# Mutating a minibinder against a Bacteroidota thioredoxin domain protein

Target, a thioredoxin domain protein from Bacteroidota: MITEWKEAKELAEKENKQILIILTGSEWCAPCKKMDKKVIENPEFKKYAEENLIVFLIDLPGGGLVINSKVYQDYEKFKNKYESIALPSLILTENDGTKIRTLKGKMFRLENVMKQLEFE

Starting binder: WNNPDITEEFIRETRRAMRALLRAYRRNGDEAALDLLIALFASLLQMFDDPDEAEAILREVLQ

Here is the predicted structure of the unmutated complex.
């Protein structure tokens, strides 16, 4: 997974891949943890992502829920740019960051996530 | 019947996080904490088939 947006776009262009933006809080957000276990760690997702995606990760830290930080400012920027509300959020873009779709429904259901990644 | 993907531990952990965010907002006026509370509530609405279940959790957090 990549944490620098410029690097994500460069790799996506080089490898002719789409970008999957993940907005999450893996240490403290229970819905996010469930998505990690049910989808992100699943071999089917991992294989698809390795072959077709550059994964760009914004992971809000825990530890007392320090909210007003640089990483939160980045999260807010990407959330607003792609019109995402829920946490976690999965956002699919072209290699240049042009929005394809913000995924909807249950992010902890592998079938729901995969069909939206593979859908044209 | 019960959603096997939503356990008592999941609900407890989510409630704990929502309460911490609410305390940060009330104590310091931290609007980022409020935004994340809303984001968690939006996630609960996506996870539950019945939105009243998500609302019940929010009501408990707000009391």
């Amino acid at each position: 997974m990549i944490t620098e947006w410029k690097e994500a776009k460069e790799l996506a262009e080089k490898e002719n891949k789409q970008i999957l933006i993940i907005l999450t809080g893996s240490e403290w957000c229970a819905p996010c943890k469930k998505m990690d276990k049910k989808v992100i760690e699943n071999p089917e997702f991992k294989k698809y992502a390795e072959e077709n995606l550059i994964v760009f990760l914004i992971d809000l830290p825990g530890g007392g829920l320090v909210i007003n930080s640089k990483v939160y400012q980045d999260y807010e920027k990407f959330k607003n740019k792609y019109e995402s509300i829920a946490l976690p959020s999965l956002i699919l873009t072209e290699n240049d960051g042009t929005k394809i779709r913000t995924l909807k429904g249950k992010m902890f259901r592998l079938e729901n996530v995969m069909k939206q990644l593979e859908f044209e | 019947w019960n959603n096997p993907d939503i356990t008592e531990e999941f609900i407890r952990e989510t409630r704990r996080a929502m309460r911490a965010l609410l305390r940060a907002y009330r104590r310091n006026g931290d609007e980022a904490a409020l935004d994340l509370l809303i984001a968690l509530f939006a996630s609960l609405l996506q996870m539950f088939d019945d939105p009243d279940e998500a609302e019940a959790i929010l009501r408990e957090v707000l009391q």

All structures and binding effects described here were computed, not measured.

## Step 1: position 40

Isoleucine in place of Leu40, in the binder's second helix, was expected to raise affinity. Leucine had rested against the target's Trp28, Cys29 and Pro31, whereas isoleucine kept only Trp28. However, binder Leu21 now reached Trp28 and binder Leu36 reached target Leu65, so the branched side chain may have let its neighbours settle better. This design became the template.

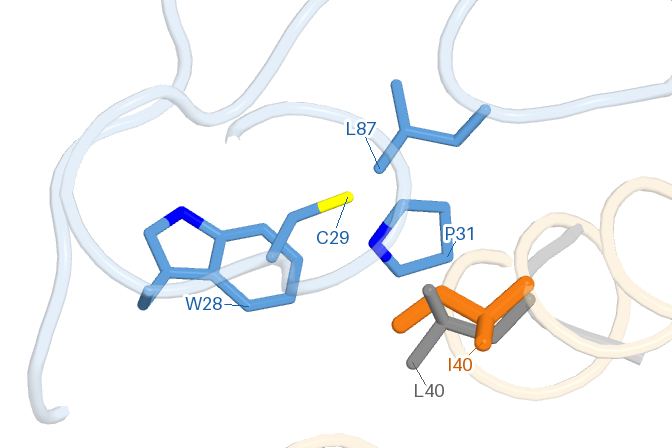
Isoleucine in place of Leu40 near target Trp28, Cys29 and Pro31, with the old side chain gray, the new one orange and target residues blue. The close-ups each come from a single predicted structure, whose polar contacts are dashed; the description keeps to bonds found in a majority of the models.

## Step 2: positions 30 and 40

Alanine in place of Asp30, with valine in place of Ile40, was likely a major setback. Asp30, in a binder loop, had grazed target Leu65, Val66 and Ile67, and Ile40 had leaned on target Trp28. No reliable pose emerged, so neither mutation could be singled out, and both were dropped.

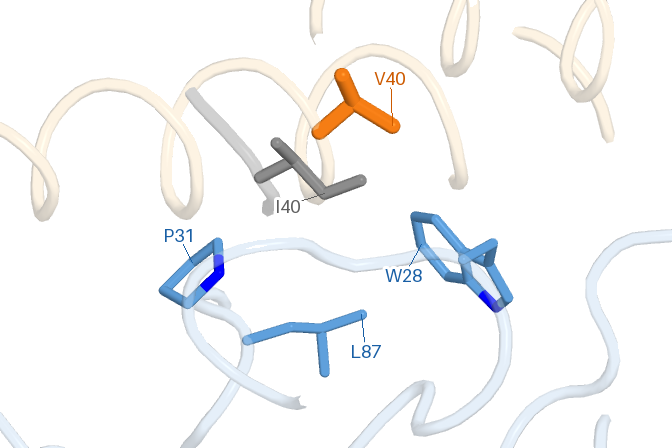
Valine in place of Ile40, with target Trp28, Pro31 and Leu87.

## Step 3: positions 21 and 47

Predicted affinity with arginines in place of Leu21 and Met47 stood far below the template's. Arg21, in the first helix, kept target Trp28 and hydrogen-bonded to the target's Gly62 backbone. Arg47, in the second, lost methionine's contact with target Pro31 and brought positive charge close to target Lys34, a plausible source of repulsion. Neither was kept.

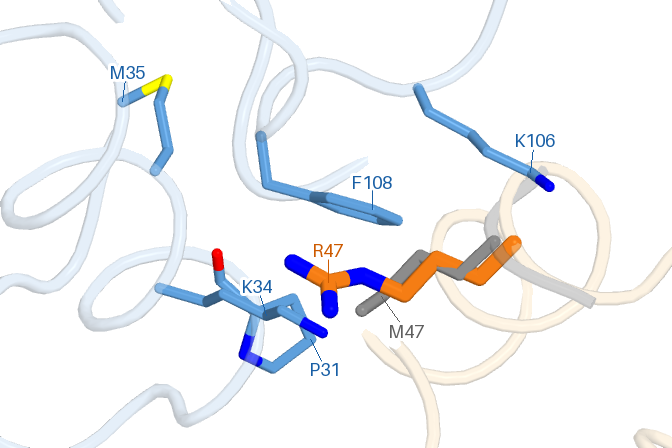
Arginine in place of Met47, with target Pro31, Lys34 and Phe108.

## Step 4: position 3

With aspartate in place of Asn3, binding was presumably maintained. This binder loop residue traded contact with target Phe108 and a hydrogen bond to target Arg109 for a salt bridge to that arginine, while binder Ile6 picked up Phe108. The changes seemed to cancel, and the template stayed.

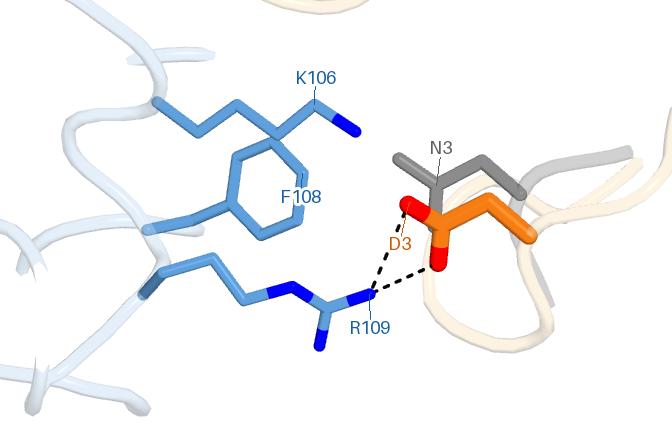
Aspartate in place of Asn3, with target Lys106, Phe108 and Arg109.

## Step 5: positions 14 and 39

According to the model, tyrosine in place of Thr14 and lysine in place of Ala39 likely diminished binding severely. Thr14 had brushed target Ala30 and Pro31, while Ala39 had sat against target Ala86 and Leu87, sharing a backbone hydrogen bond with the latter. Either larger residue might have crowded the interface, but no dependable pose was available to show it. The pair was discarded.

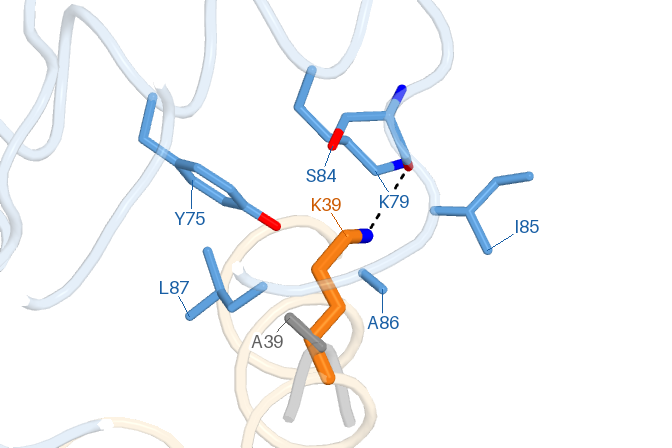
Lysine in place of Ala39, with target Tyr75, Ala86 and Leu87.

## Step 6: positions 14 and 49

Taken together, serine in place of Thr14 and tyrosine in place of Asp49 appeared to disfavor binding. Serine skimmed target Ala30 and Pro31 as threonine had. Tyrosine, in a binder loop, gave up aspartate's salt bridge to target Lys106 and hardly reached that residue. The lost charge pair was a plausible cause, though not isolated, and the template was retained.

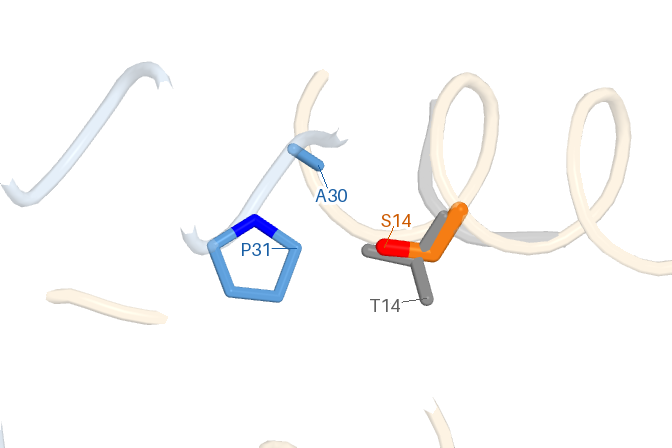
Serine in place of Thr14, with target Ala30 and Pro31.

## Step 7: positions 5 and 17

Glutamate in place of Asp5 and aspartate in place of Ala17 were expected to raise affinity. In the binder's opening loop, Glu5 preserved the salt bridge to target Arg109, the backbone hydrogen bond to Lys34 and the Phe108 contact, but lost a bridge to Lys38.

Ala17 had scarcely met target Trp28. Asp17 lay against it and hydrogen-bonded to the target's Ala30 backbone, while binder Thr14 settled onto target Pro31. A carboxylate suits the exposed backbone amides at the start of a helix, which may have helped here. Both mutations entered the template.

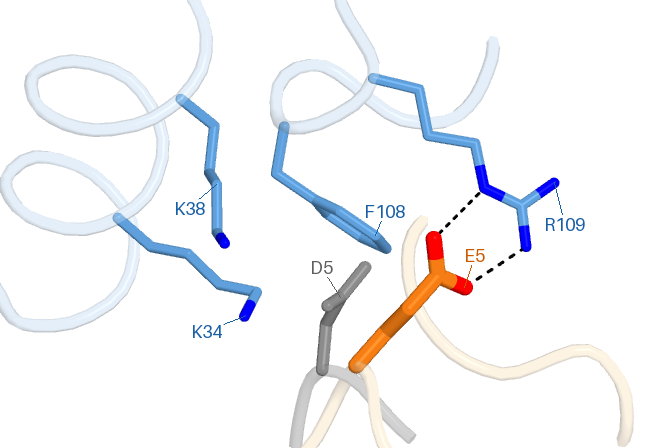
Glutamate in place of Asp5, with target Lys34, Lys38, Phe108 and Arg109.

## Step 8: position 47

Arginine in place of Met47, this time alone, was likely a major setback. Methionine had lain against target Lys34 and Phe108, and arginine held only Phe108. A neutral, flexible side chain probably suited this lysine-flanked patch better than a cation, which could also account for step 3. Met47 stayed.

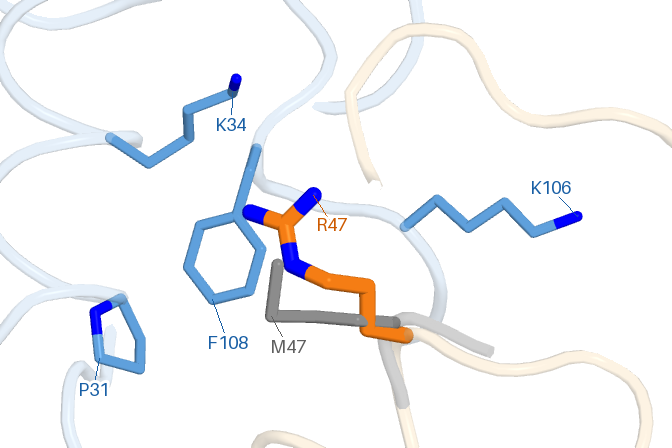
Arginine in place of Met47, with target Lys34, Lys106 and Phe108.

## Step 9: positions 13 and 39

Modelled affinity with alanine in place of Glu13 and methionine in place of Ala39 fell far below the template's. Position 13 stayed marginal to target Ala30. Met39 kept its backbone bond and added target Tyr75, Lys79 and Ile85, but binder Asp35 exchanged its hydrogen bond to target Tyr72 for a salt bridge to Lys79. The extra bulk may have disturbed the second helix's seating, and the pair was dropped.

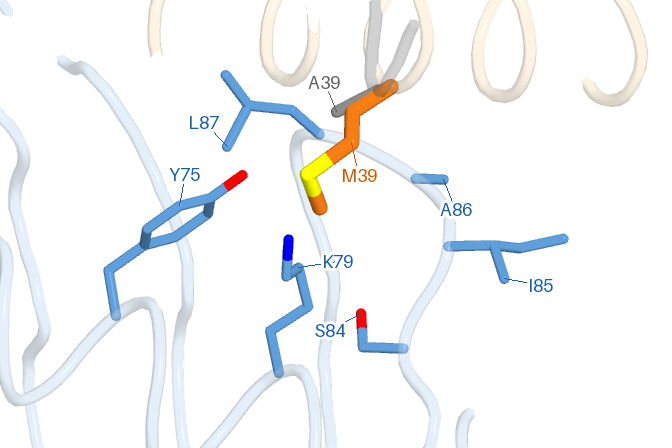
Methionine in place of Ala39, with target Tyr75, Lys79, Ile85 and Leu87.

## Step 10: positions 20 and 31

With arginine in place of Ala20 and valine in place of Glu31, binding was presumably maintained. Neither original residue had a persistent target contact. Arg20 found none either, and Val31 only grazed target Ile67. Both positions seemed peripheral, and the template was unchanged.

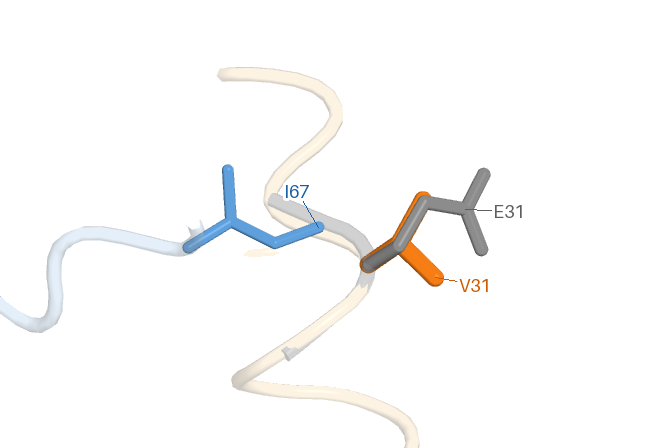
Valine in place of Glu31, with target Ile67.

## Step 11: positions 3 and 39

In the model, methionine in place of Asn3 and glycine in place of Ala39 likely enhanced binding. Position 3 had no lasting contact before or after. Glycine shed alanine's packing on target Ala86 and Leu87 but kept the backbone bond to Leu87.

Elsewhere, binder Asp35 gained a salt bridge to target Lys79 without losing Tyr72, binder Ile6 met target Phe108, and binder Gln46 met target Gly105. Removing a methyl group may have let the helix sit closer, although glycine was not tested alone. Both mutations were carried forward.

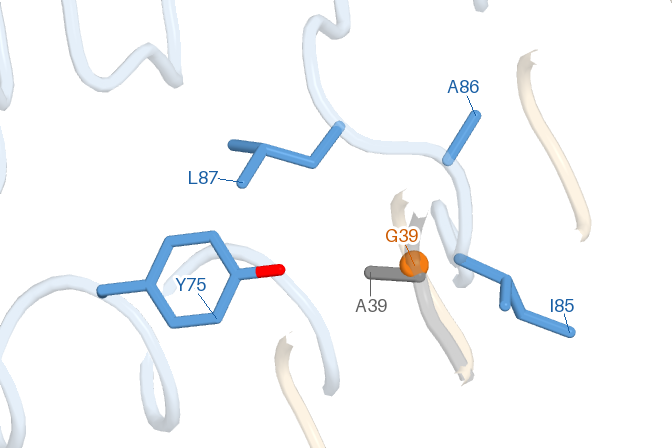
Glycine in place of Ala39, with target Ile85, Ala86 and Leu87.

## Step 12: positions 5 and 46

As a pair, arginine in place of Glu5 and methionine in place of Gln46 appeared to disfavor binding. Met46 added target Lys104 to the existing Gly105 contact. Arg5, however, lost the bridge to target Arg109, the Phe108 contact and the backbone bond to Lys34. Reversing the charge beside this basic patch probably outweighed any gain, and neither was adopted.

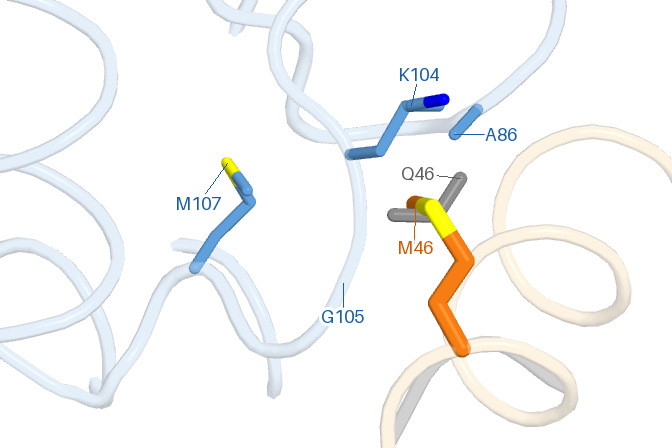
Methionine in place of Gln46, with target Lys104 and Gly105.

## Step 13: positions 36 and 43

Tryptophan in place of Leu36 and methionine in place of Ser43 were expected to lower affinity. Trp36 stayed among the target's Trp28, Leu60 and Tyr75, swapping Leu65 for Tyr72 and a hydrogen bond to the Pro61 backbone. Met43 lay against target Pro31 and Leu87 but forfeited serine's hydrogen bond to the Leu87 backbone. Binder Phe10 and Asp17 also lost contacts, suggesting that the added bulk displaced the first helix. The template stayed.

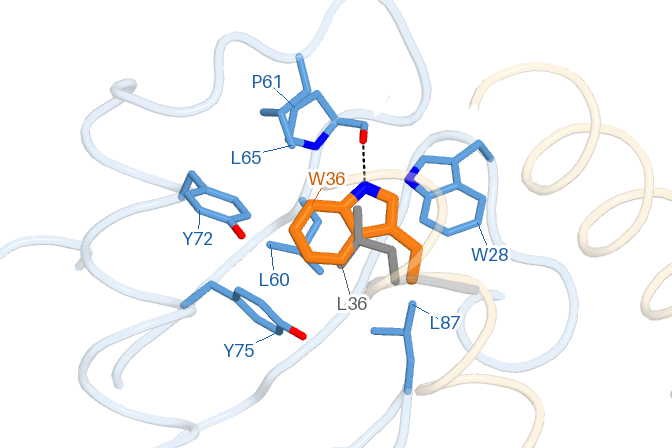
Tryptophan in place of Leu36, with target Trp28, Leu60, Tyr72 and Tyr75.

## Step 14: positions 5 and 35

Lysine in place of Glu5, with asparagine in place of Asp35, was likely a setback. Lys5 kept the backbone bond to target Lys34 but lost Phe108 and Arg109. Asn35 hydrogen-bonded to target Tyr72 and Glu76 but could not form aspartate's salt bridge to Lys79. Either lost charge pair could have mattered, and both acids were retained.

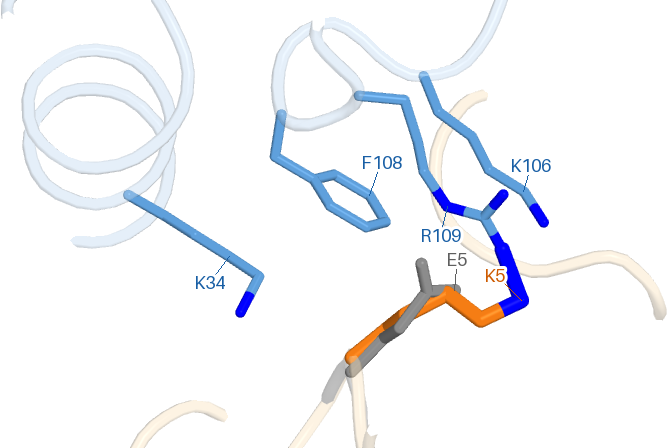
Lysine in place of Glu5, with target Lys34, Phe108 and Arg109.

## Step 15: positions 5 and 42

Computed affinity with isoleucines in place of Glu5 and Ala42 stood far below the template's. Ile5 touched target Phe108 and Arg109 but formed no salt bridge. Ile42 met the same target residues as alanine, Ile85 and Ala86, while binder Ala32 lost target Ile67. Lost charge and crowding were both possible causes, and the pair was set aside.

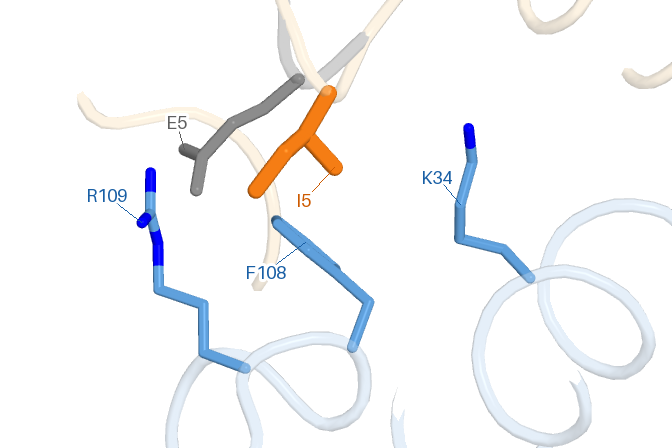
Isoleucine in place of Glu5, with target Lys34, Phe108 and Arg109.

## Step 16: position 30

With serine in place of Asp30, binding was presumably maintained. Aspartate had only brushed target Leu65, and serine made no consistent contact, so little seemed to depend on that touch. The template kept Asp30.

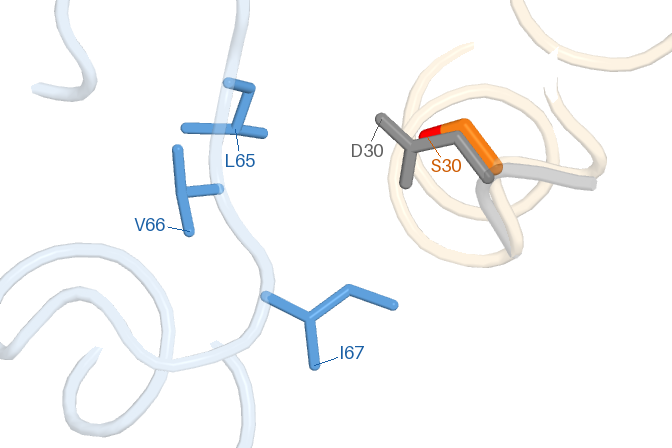
Serine in place of Asp30, with target Leu65, Val66 and Ile67.

## Step 17: positions 13 and 30

By the model's account, aspartate in place of Glu13 and threonine in place of Asp30 likely diminished binding sharply. The positions remained marginal to target Ala30 and Leu65, respectively, so their own contacts did not explain the result. Elsewhere, binder Thr14, Asp35 and Met47 lost target Pro31, Tyr72 and Lys34, respectively, perhaps through a shift in the binder's fold. Neither mutation was kept.

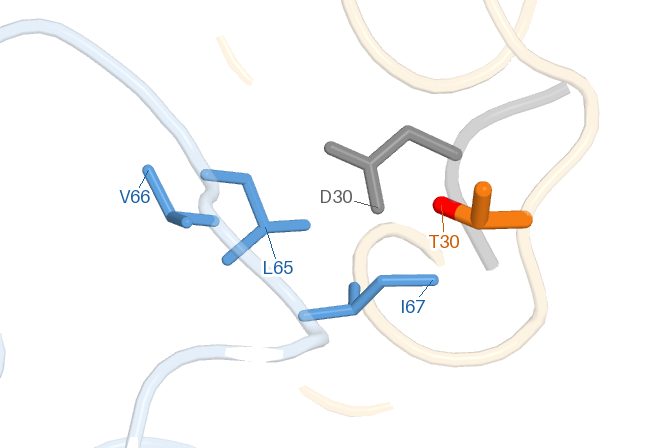
Threonine in place of Asp30, with target Leu65, Val66 and Ile67.

## Step 18: position 14

Taken on its own, glutamate in place of Thr14 appeared to disfavor binding. It still touched target Pro31, but nearby binder Asp17 lost both target Trp28 and its bond to the Ala30 backbone. A second carboxylate a helical turn away may have pushed Asp17 aside, a cost that a new bridge from binder Glu13 to target Lys33 did not offset. Thr14 stayed.

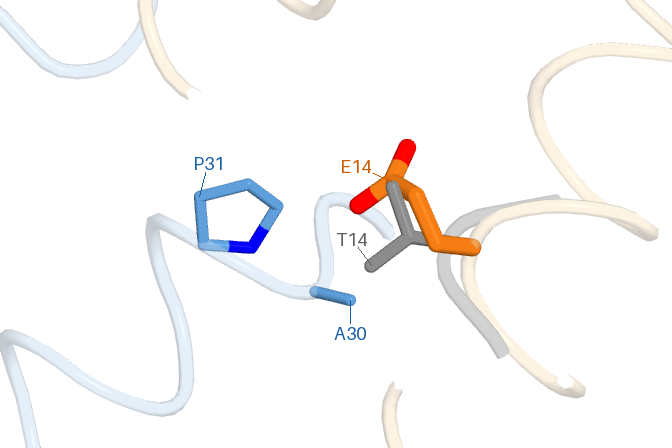
Glutamate in place of Thr14, with target Ala30 and Pro31.

## The resulting design

The best design came from step 11 and carried Met3, Glu5, Asp17, Gly39 and Ile40. Its modelled interface was confident, and its predicted binding was far better than the starting binder's.

Final binder: WNMPEITEEFIRETRRDMRALLRAYRRNGDEAALDLLIGIFASLLQMFDDPDEAEAILREVLQ

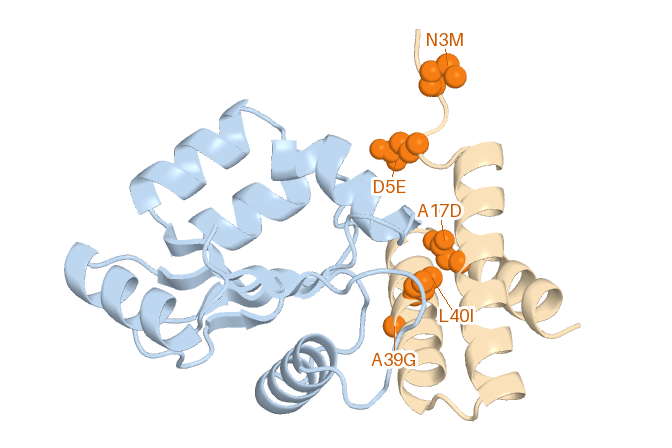
The final complex, with the target pale blue, the binder pale orange and side chains that differ from the start as orange spheres.

## What the predictions favored

The predictions favored moderate-sized nonpolar side chains around target Trp28, supplied by binder Leu21, Leu36 and Ile40, with Leu36 also reaching target Leu60, Leu65 and Tyr75. Binder Phe10 and Thr14 covered target Pro31, while Ile6 and Met47 met target Phe108.

Along target Ile85 to Leu87, they favored small residues: binder Gly39 and Ser43 hydrogen-bonded to the Leu87 backbone, with Ala42 alongside. They also favored binder acids facing target cations, namely Glu5 at Arg109, Asp35 at Lys79 and Asp49 at Lys106, plus Asp17 at the Ala30 backbone.

The clearest things to avoid were arginine at binder position 47 and glutamate at 14, each tested alone. Paired mutations also argued, less directly, against removing the acids at 5, 35 and 49, replacing Glu13, or adding bulk at 36, 39, 42 and 43, even when that bulk touched more of the target.